Client: The target is a KNR4-like cell wall assembly/cell proliferation coordinating protein from Actinomycetes.

Target sequence: MDAPRTRGHWLGLDLDALWTDSDWSRESYTEGPPGEALVREVEAQLGVRLPDSYVKLAQVRNGGALARTAFVGDGLGRADDLVEVVALYAIGRTAPHSLLGAFSTWFWREEWGYPDLGVVVADTPSAGHDLVMLDYRHCGPRGEPAVVHVDQDLDYRVLALAPDFATFVRGLVDVHALGDQGVLP

Starting minibinder: MKKRFKQKVTIRYKGKTVENVVIGITPESHLIIMKSLKKKFPSLTKKDIRKILRQIYLLALYLVEEGIKKGTVIEEAENGNEIIIDIEVEILD

Predicted starting complex, target first:
């Protein structure tokens, strides 16, 4: 079966270059493309509508470790405001780092104290001491959520990264390229 | 630069000790330690456990980045009792 052709949200982005893989990351973060029924089940359990861009990305590759791990948005043009993102969660329920998996938003809320603002969708290197979430507070459960960084070490400080999921993913760059530009120390 | 490493984490609290050996700093390794703490130290609150896990993350990162094998941090539980956190790291290639 041929992979569906990416249109709209991901036009012009080399999606093959977005990911890196190991046996561990495939087992931990990746699931097969989600069918429509699974997406609806995940949305029902979370009480939200997922961004169309996230669902469409999952049709090409559903979760996994990232090759482009650095986020430097317009408001983060300083070296000390870099956010590192190591993996995206799968839309599903079987991988540990899937939206309904062992490290679901409910786990992070209950055990790590994260605020009830939306859905955890990406991990950082800190093992949960900061996370990337879809923020539904301002758009409602059926709206287009912003993507935010939430930092437990800064008393769960919420920092807006991008106005939507597609913009967030497009903003991810190779951390080594930032070092060449003097953004990293 | 991300290095694979093993860490031996020893937590001492109110005269009792728990020890965990885990690989790296991951949600999986922290979950193992969290469950161990809940079982061994039922009087620790969720806030206490989050503080311990945060200190483990910070200390392990510091040790690995500086090339130091061992370190200790002392934290305070909500009830005022000391929590002593010892970490020994071993770089794995």
């Amino acid at each position: 079966m041929d992979a569906p052709r990416t249109r709209g949200h991901w036009l012009g982005l080399d999606l093959d270059a977005l990911w890196t893989d190991s046996d561990w990351s495939r087992e931990s973060y990746t699931e097969g493309p989600p069918g429509e029924a699974l997406v609806r089940e995940v949305e029902a359990q979370l009480g939200v509508r997922l961004p169309d861009s996230y669902v469409k990305l999952a049709q090409v590759r559903n979760g996994g470790a990232l090759a482009r791990t650095a986020f430097v948005g317009d408001g983060l043009g300083r070296a000390d405001d870099l956010v590192e993102v190591v993996a995206l969660y799968a839309i599903g329920r079987t991988a540990p780092h899937s939206l309904l998996g062992a490290f679901s938003t409910w786990f992070w809320r209950e055990e790590w104290g994260y605020p009830d603002l939306g859905v955890v969708v990406a991990d950082t290197p800190s093992a949960g001491h900061d996370l990337v979430m879809l923020d539904y507070r301002h758009c409602g459960p059926r709206g287009e959520p912003a993507v935010v960084h939430v930092d437990q070490d800064l008393d769960y400080r919420v920092l807006a990264l991008a106005p939507d999921f597609a913009t967030f993913v497009r903003g991810l760059v190779d951390v080594h390229a930032l070092g060449d530009q003097g953004v990293l120390p | 630069m991300k290095k694979r490493f093993k860490q031996k984490v020893t937590i001492r609290y109110k005269g009792k000790t728990v020890e965990n050996v885990v690989i790296g700093i991951t949600p999986e390794s922290h979950l193992i330690i969290m469950k161990s703490l809940k079982k061994k130290f039922p009087s620790l609150t969720k806030k206490d456990i989050r503080k311990i896990l945060r200190q483990i993350y910070l200390l392990a990162l510091y040790l690995v980045e500086e090339g130091i094998k061992k370190g200790t941090v002392i934290e305070e539980a909500e009830n005022g009792n000391e929590i002593i956190i010892d970490i020994e790291v071993e770089i794995l290639d």

Consultant: All structures and changes in binding discussed here come from computation, not measurement.

Client: What does the first round, E28Y+Y57A on the binder, do?

Consultant: It is predicted to bind far worse. In the starting design, E28 on helix 1 hydrogen-bonds to target H97 and rests against F103, while Y57 on helix 2 lies against target S126 and H129. The variant has no reliable pose, and either substitution could be responsible. The starting design remains the reference.

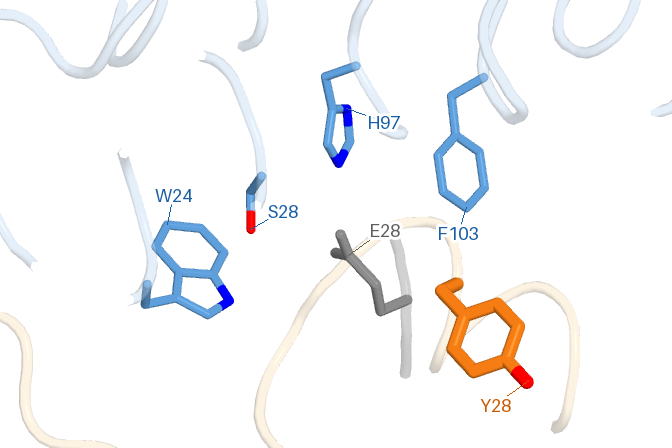
E28Y near target W24, S28, H97 and F103, with the old side chain gray, the new one orange and target residues blue. These views use one predicted model apiece and draw its polar contacts as dashes; the discussion ignores those that don't recur across predictions.

Client: What about I68L?

Consultant: Predicted binding is essentially unchanged. Neither isomer makes lasting contact with the target from this loop, and I68 stays.

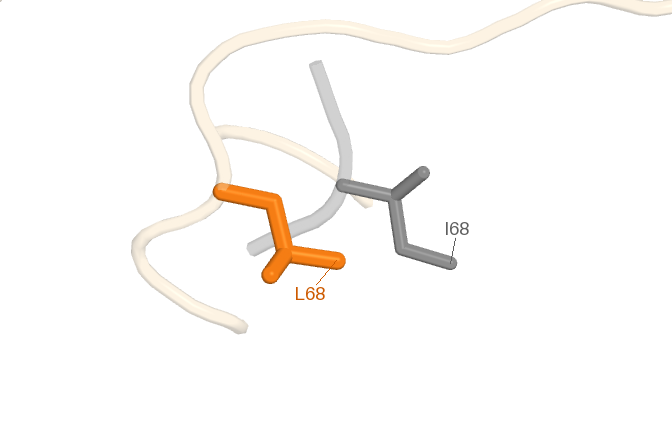
I68L, with no target residue near enough to draw.

Client: And H30M+I56V?

Consultant: The pair is predicted to bind better and becomes the reference. On helix 1, H30 sits against target W112 and A127, whereas M30 only grazes them here. Position 56 on helix 2 has no sustained target contact with either side chain. Flexible, nonpolar methionine may suit the tryptophan, but the contacts don't explain the gain, and this round cannot separate the substitutions.

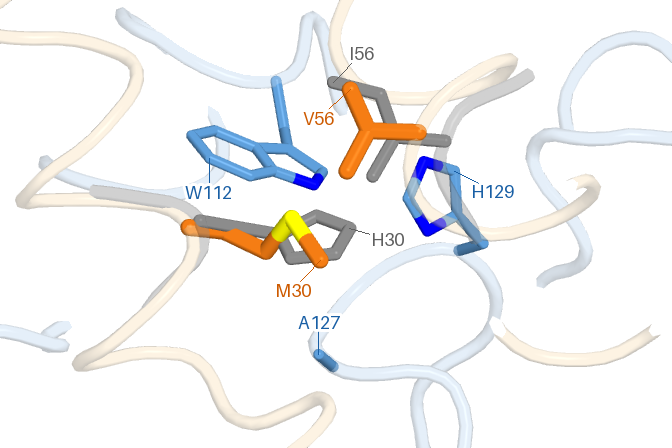
H30M+I56V, with target W112, A127 and H129.

Client: How does K46Y+Y57L fare?

Consultant: Computed binding goes down sharply, so the reference stands. Both positions are on helix 2, where K46 forms a salt bridge with target E110 and Y57 leans on target S126. Tyrosine cannot replace lysine's charge, and leucine lacks the old ring and hydroxyl. With no dependable pose, either loss might matter.

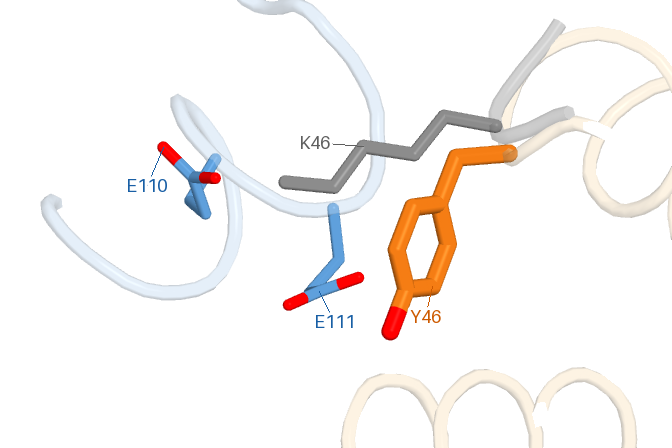
K46Y laid onto the earlier design's pose, with target E110 and E111.

Client: What happens with I25T+P27R?

Consultant: It is predicted to bind much more weakly and is dropped. The binder's loop residue I25 only brushes target P125, S126 and A127, but P27 on helix 1 nestles among target H97, F103, W108 and A127. A long, charged arginine plausibly fits that aromatic pocket poorly, though the variant's placement is uncertain and I25T may contribute.

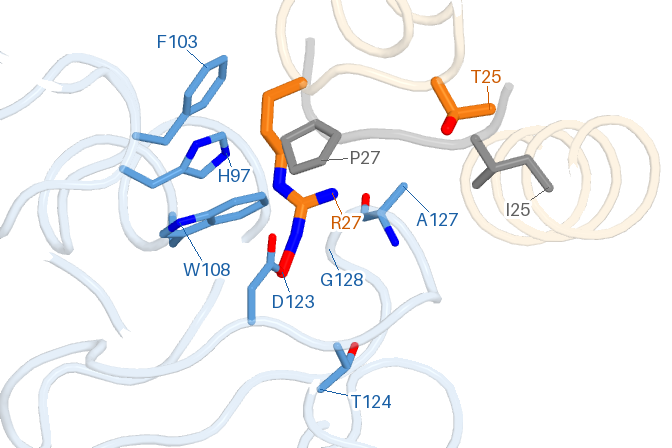
I25T+P27R, with target H97, F103, W108, D123, T124, A127 and G128.

Client: And E28M alone?

Consultant: Predicted binding is reduced, so E28 stays. Methionine still touches target F103 but loses the contact with H97, hydrogen bond included. That suggests the glutamate offers more than a surface to pack against.

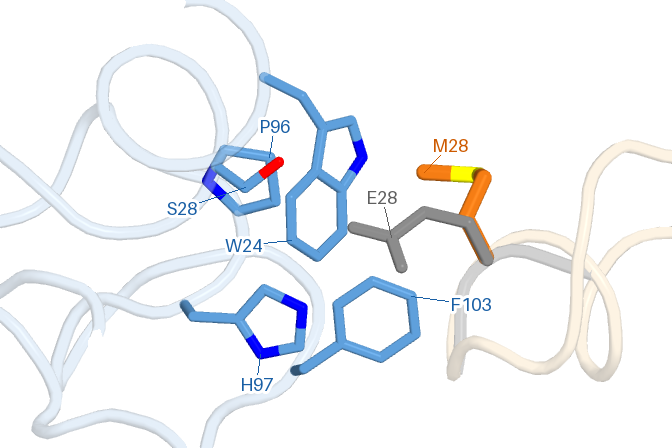
E28M, with target W24, S28, P96, H97 and F103.

Client: What comes of P27I+K46Y?

Consultant: This is predicted to diminish binding greatly and is set aside. It puts a branched side chain in place of the proline beside target F103 and W108, and removes the charge that pairs with target E110. No trustworthy pose emerges to show which matters more.

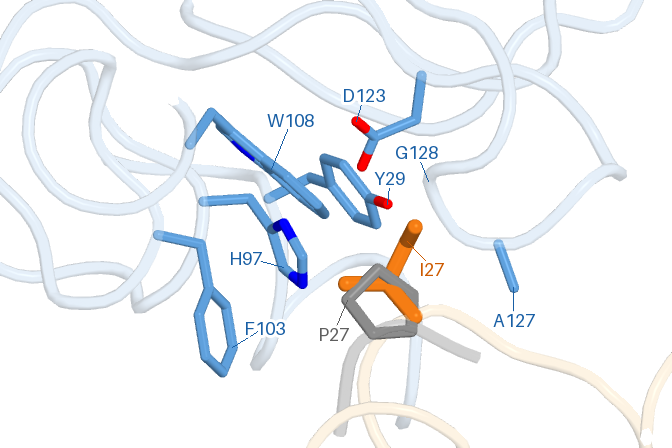
P27I, with target Y29, H97, F103, W108, D123, A127 and G128.

Client: What does Y57R do?

Consultant: Computed binding goes up, and this becomes the reference. Where the tyrosine rests only on target S126, arginine lies against both S126 and H129 and forms a salt bridge with target D153. Its long stem can preserve the packing while its positive tip reaches the aspartate, which likely explains the gain.

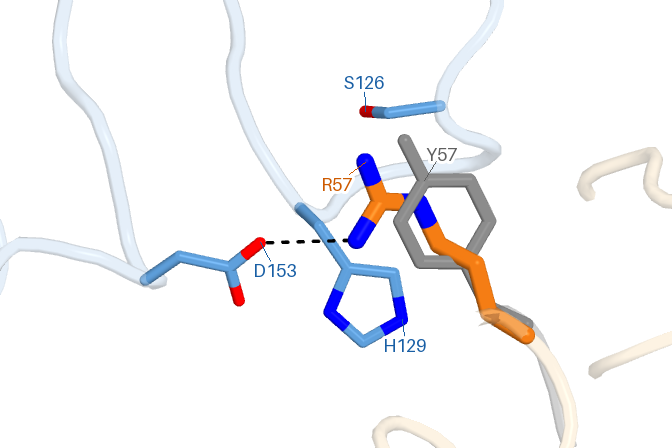
Y57R, with target S126, H129 and D153.

Client: And K38R?

Consultant: It is predicted to bind about as well. Either residue forms a salt bridge from helix 1 to target E111, so the positive charge seems to matter more than its shape. The reference keeps K38.

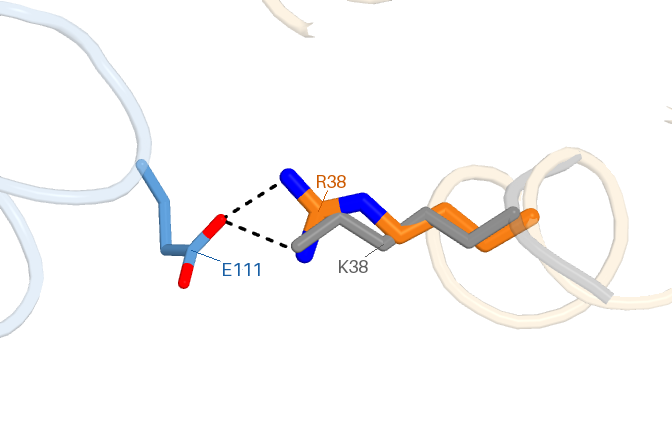
K38R, with target E111.

Client: What if M30H restores the original histidine?

Consultant: That is predicted to bind worse, so M30 stays. In the current reference, methionine packs against target W112, while histidine contacts A127 instead. The binder's R50 also loses its hydrogen bond to the backbone of target E110. This isolates position 30 and suggests that methionine contributed to the earlier gain.

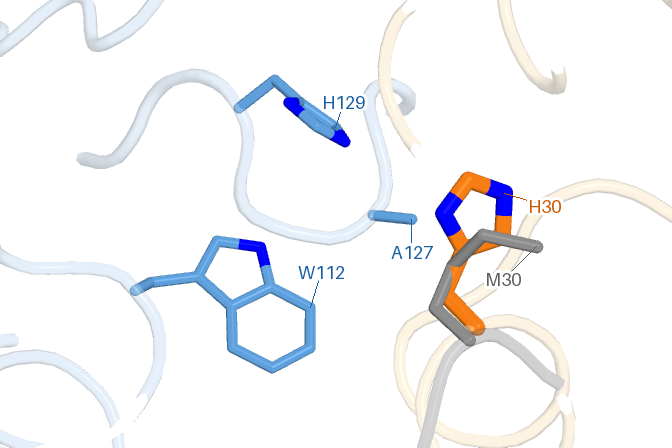
M30H, with target W112, A127 and H129.

Client: How about L31V?

Consultant: It is predicted to bind more tightly and is carried forward as the reference. Both residues sit on helix 1 against target F103 and F107, so the contacts alone don't explain it. The shorter valine may fit more comfortably against these rings while remaining hydrophobic.

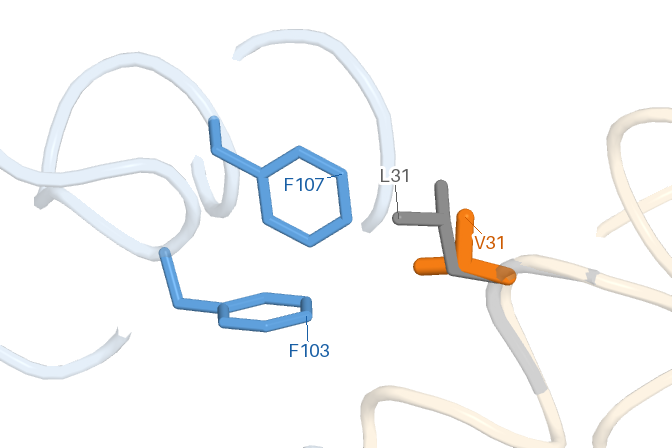
L31V, with target F103 and F107.

Client: And M34K?

Consultant: Predicted binding is greatly reduced, and M34 stays. The methionine, on helix 1, lies against target E111 and W112; with lysine, the binder cannot be placed with confidence. A nearby glutamate might seem to invite a positive charge, but burying one beside the tryptophan probably costs more than it offers.

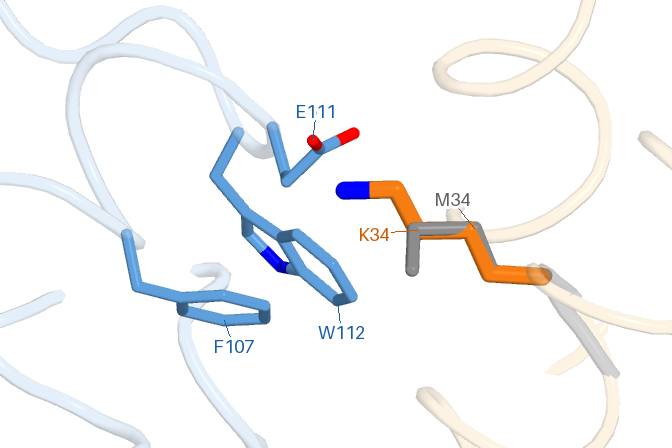
M34K laid onto the earlier design's pose, with target F107, E111 and W112.

Client: What is the result for V31A+R54H?

Consultant: It is predicted to bind far more weakly, leaving the reference as it is. Alanine keeps target F103 but loses F107, which the binder's M34 now touches. On helix 2, R54 packs against target H129 and D153 and forms a salt bridge with the latter; histidine manages only a hydrogen bond to D153. Lost hydrophobic bulk and lost charge could both contribute.

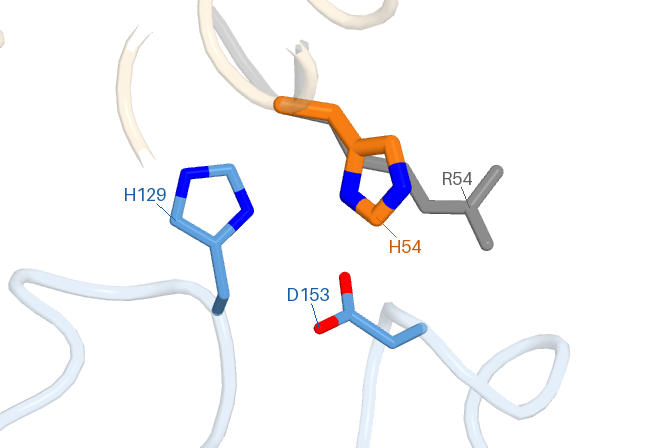
R54H, with target H129 and D153.

Client: What about P27L?

Consultant: Computed binding goes down, so proline stays. Leucine keeps target F103 and W108 and reaches W112, but gives up H97 and A127. Nearby, the binder's E28 loses its H97 hydrogen bond and its F103 contact, and V31 loses target F107. The larger side chain appears to unseat this stretch of helix 1.

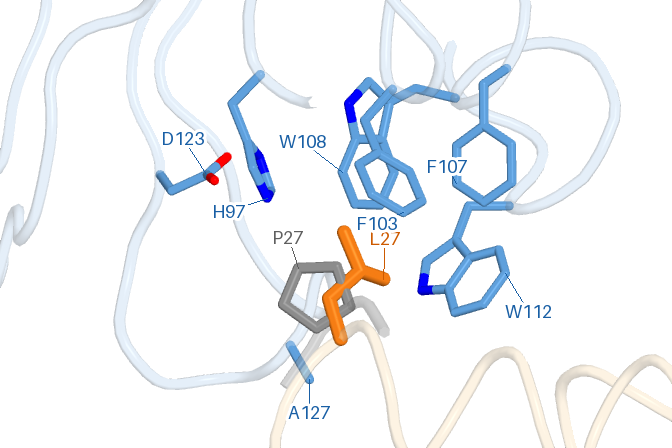
P27L, with target H97, F103, F107, W108, W112, D123 and A127.

Client: And K2L?

Consultant: Predicted binding stays about level, and K2 is retained. Neither lysine nor leucine consistently touches the target from this loop at the start of the binder.

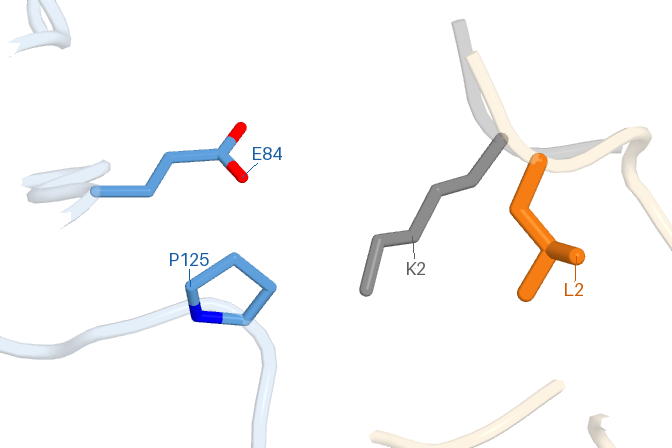
K2L, with target E84 and P125.

Client: How does M30F+L53D turn out?

Consultant: It is predicted to bind much worse and is not kept. M30 and the helix 2 residue L53 both press against target W112. Rigid phenylalanine could crowd the site, and aspartate puts a charge against a nonpolar ring. The pose is too uncertain to support either explanation over the other.

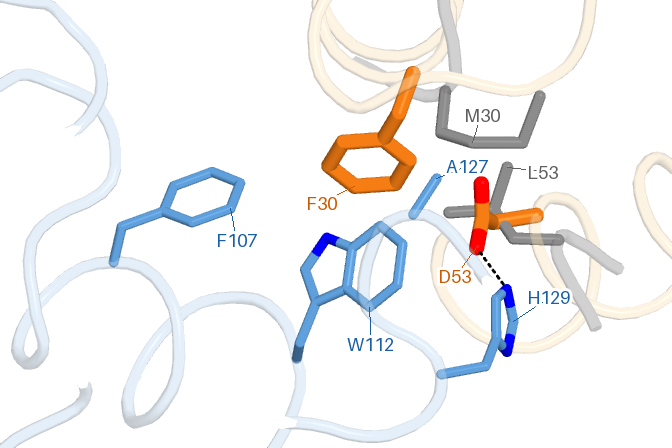
M30F+L53D, with target F107, W112, A127 and H129.

Client: What does E28P do?

Consultant: It is predicted to diminish binding sharply, so E28 remains. Like methionine, proline keeps the contact with target F103 but loses the hydrogen bond to H97. A second proline directly after the binder's P27 may also strain the helix, which could account for the larger drop.

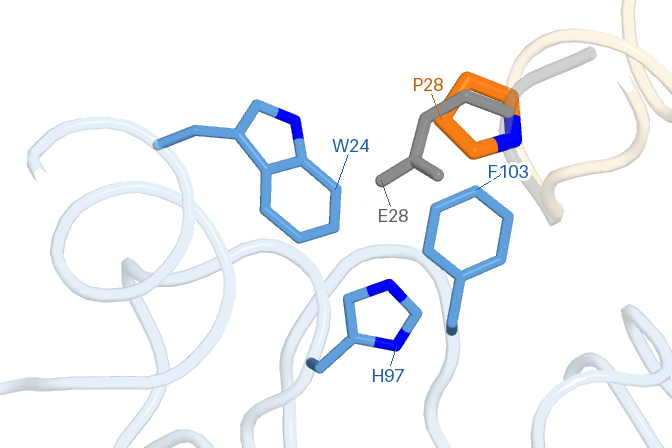
E28P, with target W24, H97 and F103.

Client: And E28Q+R54H?

Consultant: Computed binding goes down steeply, and the reference holds. Glutamine touches target F103 but makes no hydrogen bond to H97, despite resembling glutamate. H54 packs against and hydrogen-bonds to target D153, without the salt bridge or the H129 contact. Both substitutions remove a charge, and their effects can't be separated.

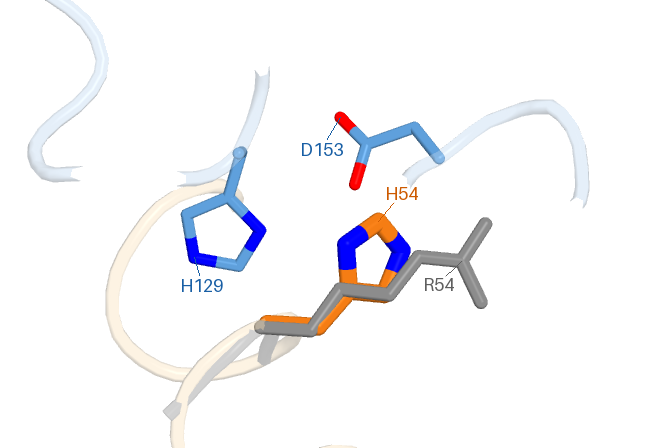
R54H, with target H129 and D153.

Client: Which design is best overall?

Consultant: The one carrying H30M+L31V+I56V+Y57R. It is predicted to bind far better than the starting design, and its interface is modelled with confidence.

Final sequence: MKKRFKQKVTIRYKGKTVENVVIGITPESMVIIMKSLKKKFPSLTKKDIRKILRQVRLLALYLVEEGIKKGTVIEEAENGNEIIIDIEVEILD

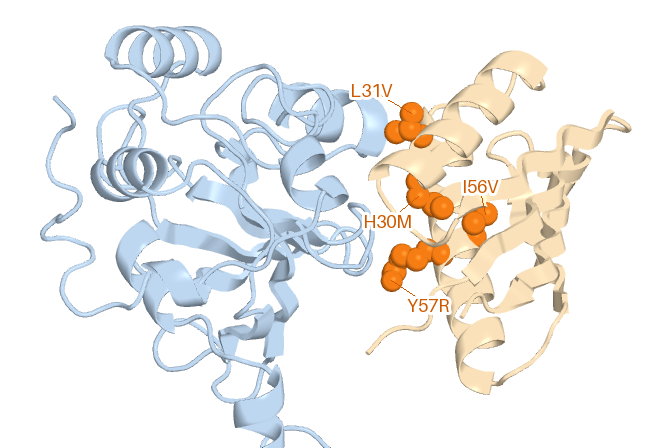
The final complex, with the target pale blue, the binder pale orange and side chains that differ from the start as orange spheres.

Client: So what does this target want from a binder?

Consultant: The predictions favor closely fitted nonpolar side chains on its aromatic surface. That means the binder's compact P27 among target H97, F103, W108 and A127, its V31 against target F103 and F107, and its M30, M34 and L53 around target W112.

Around that core, they favor glutamate at binder position 28, hydrogen-bonding to target H97, and positive charges facing the target's acidic residues: lysine or arginine at 38 for E111, K46 for E110, and R54 and R57 for D153. The binder's R50 adds hydrogen bonds to the target backbone at E110 and E111 and packs against W112. The case for K46, L53 and R54 rests on their contacts and on paired substitutions, while R50 is never varied.

The predictions argue against a bulkier residue at 27, replacing E28, histidine at 30 and lysine at 34. More tentatively, they discourage shrinking 31 to alanine, putting a charge at 53, or removing one from 46 or 54.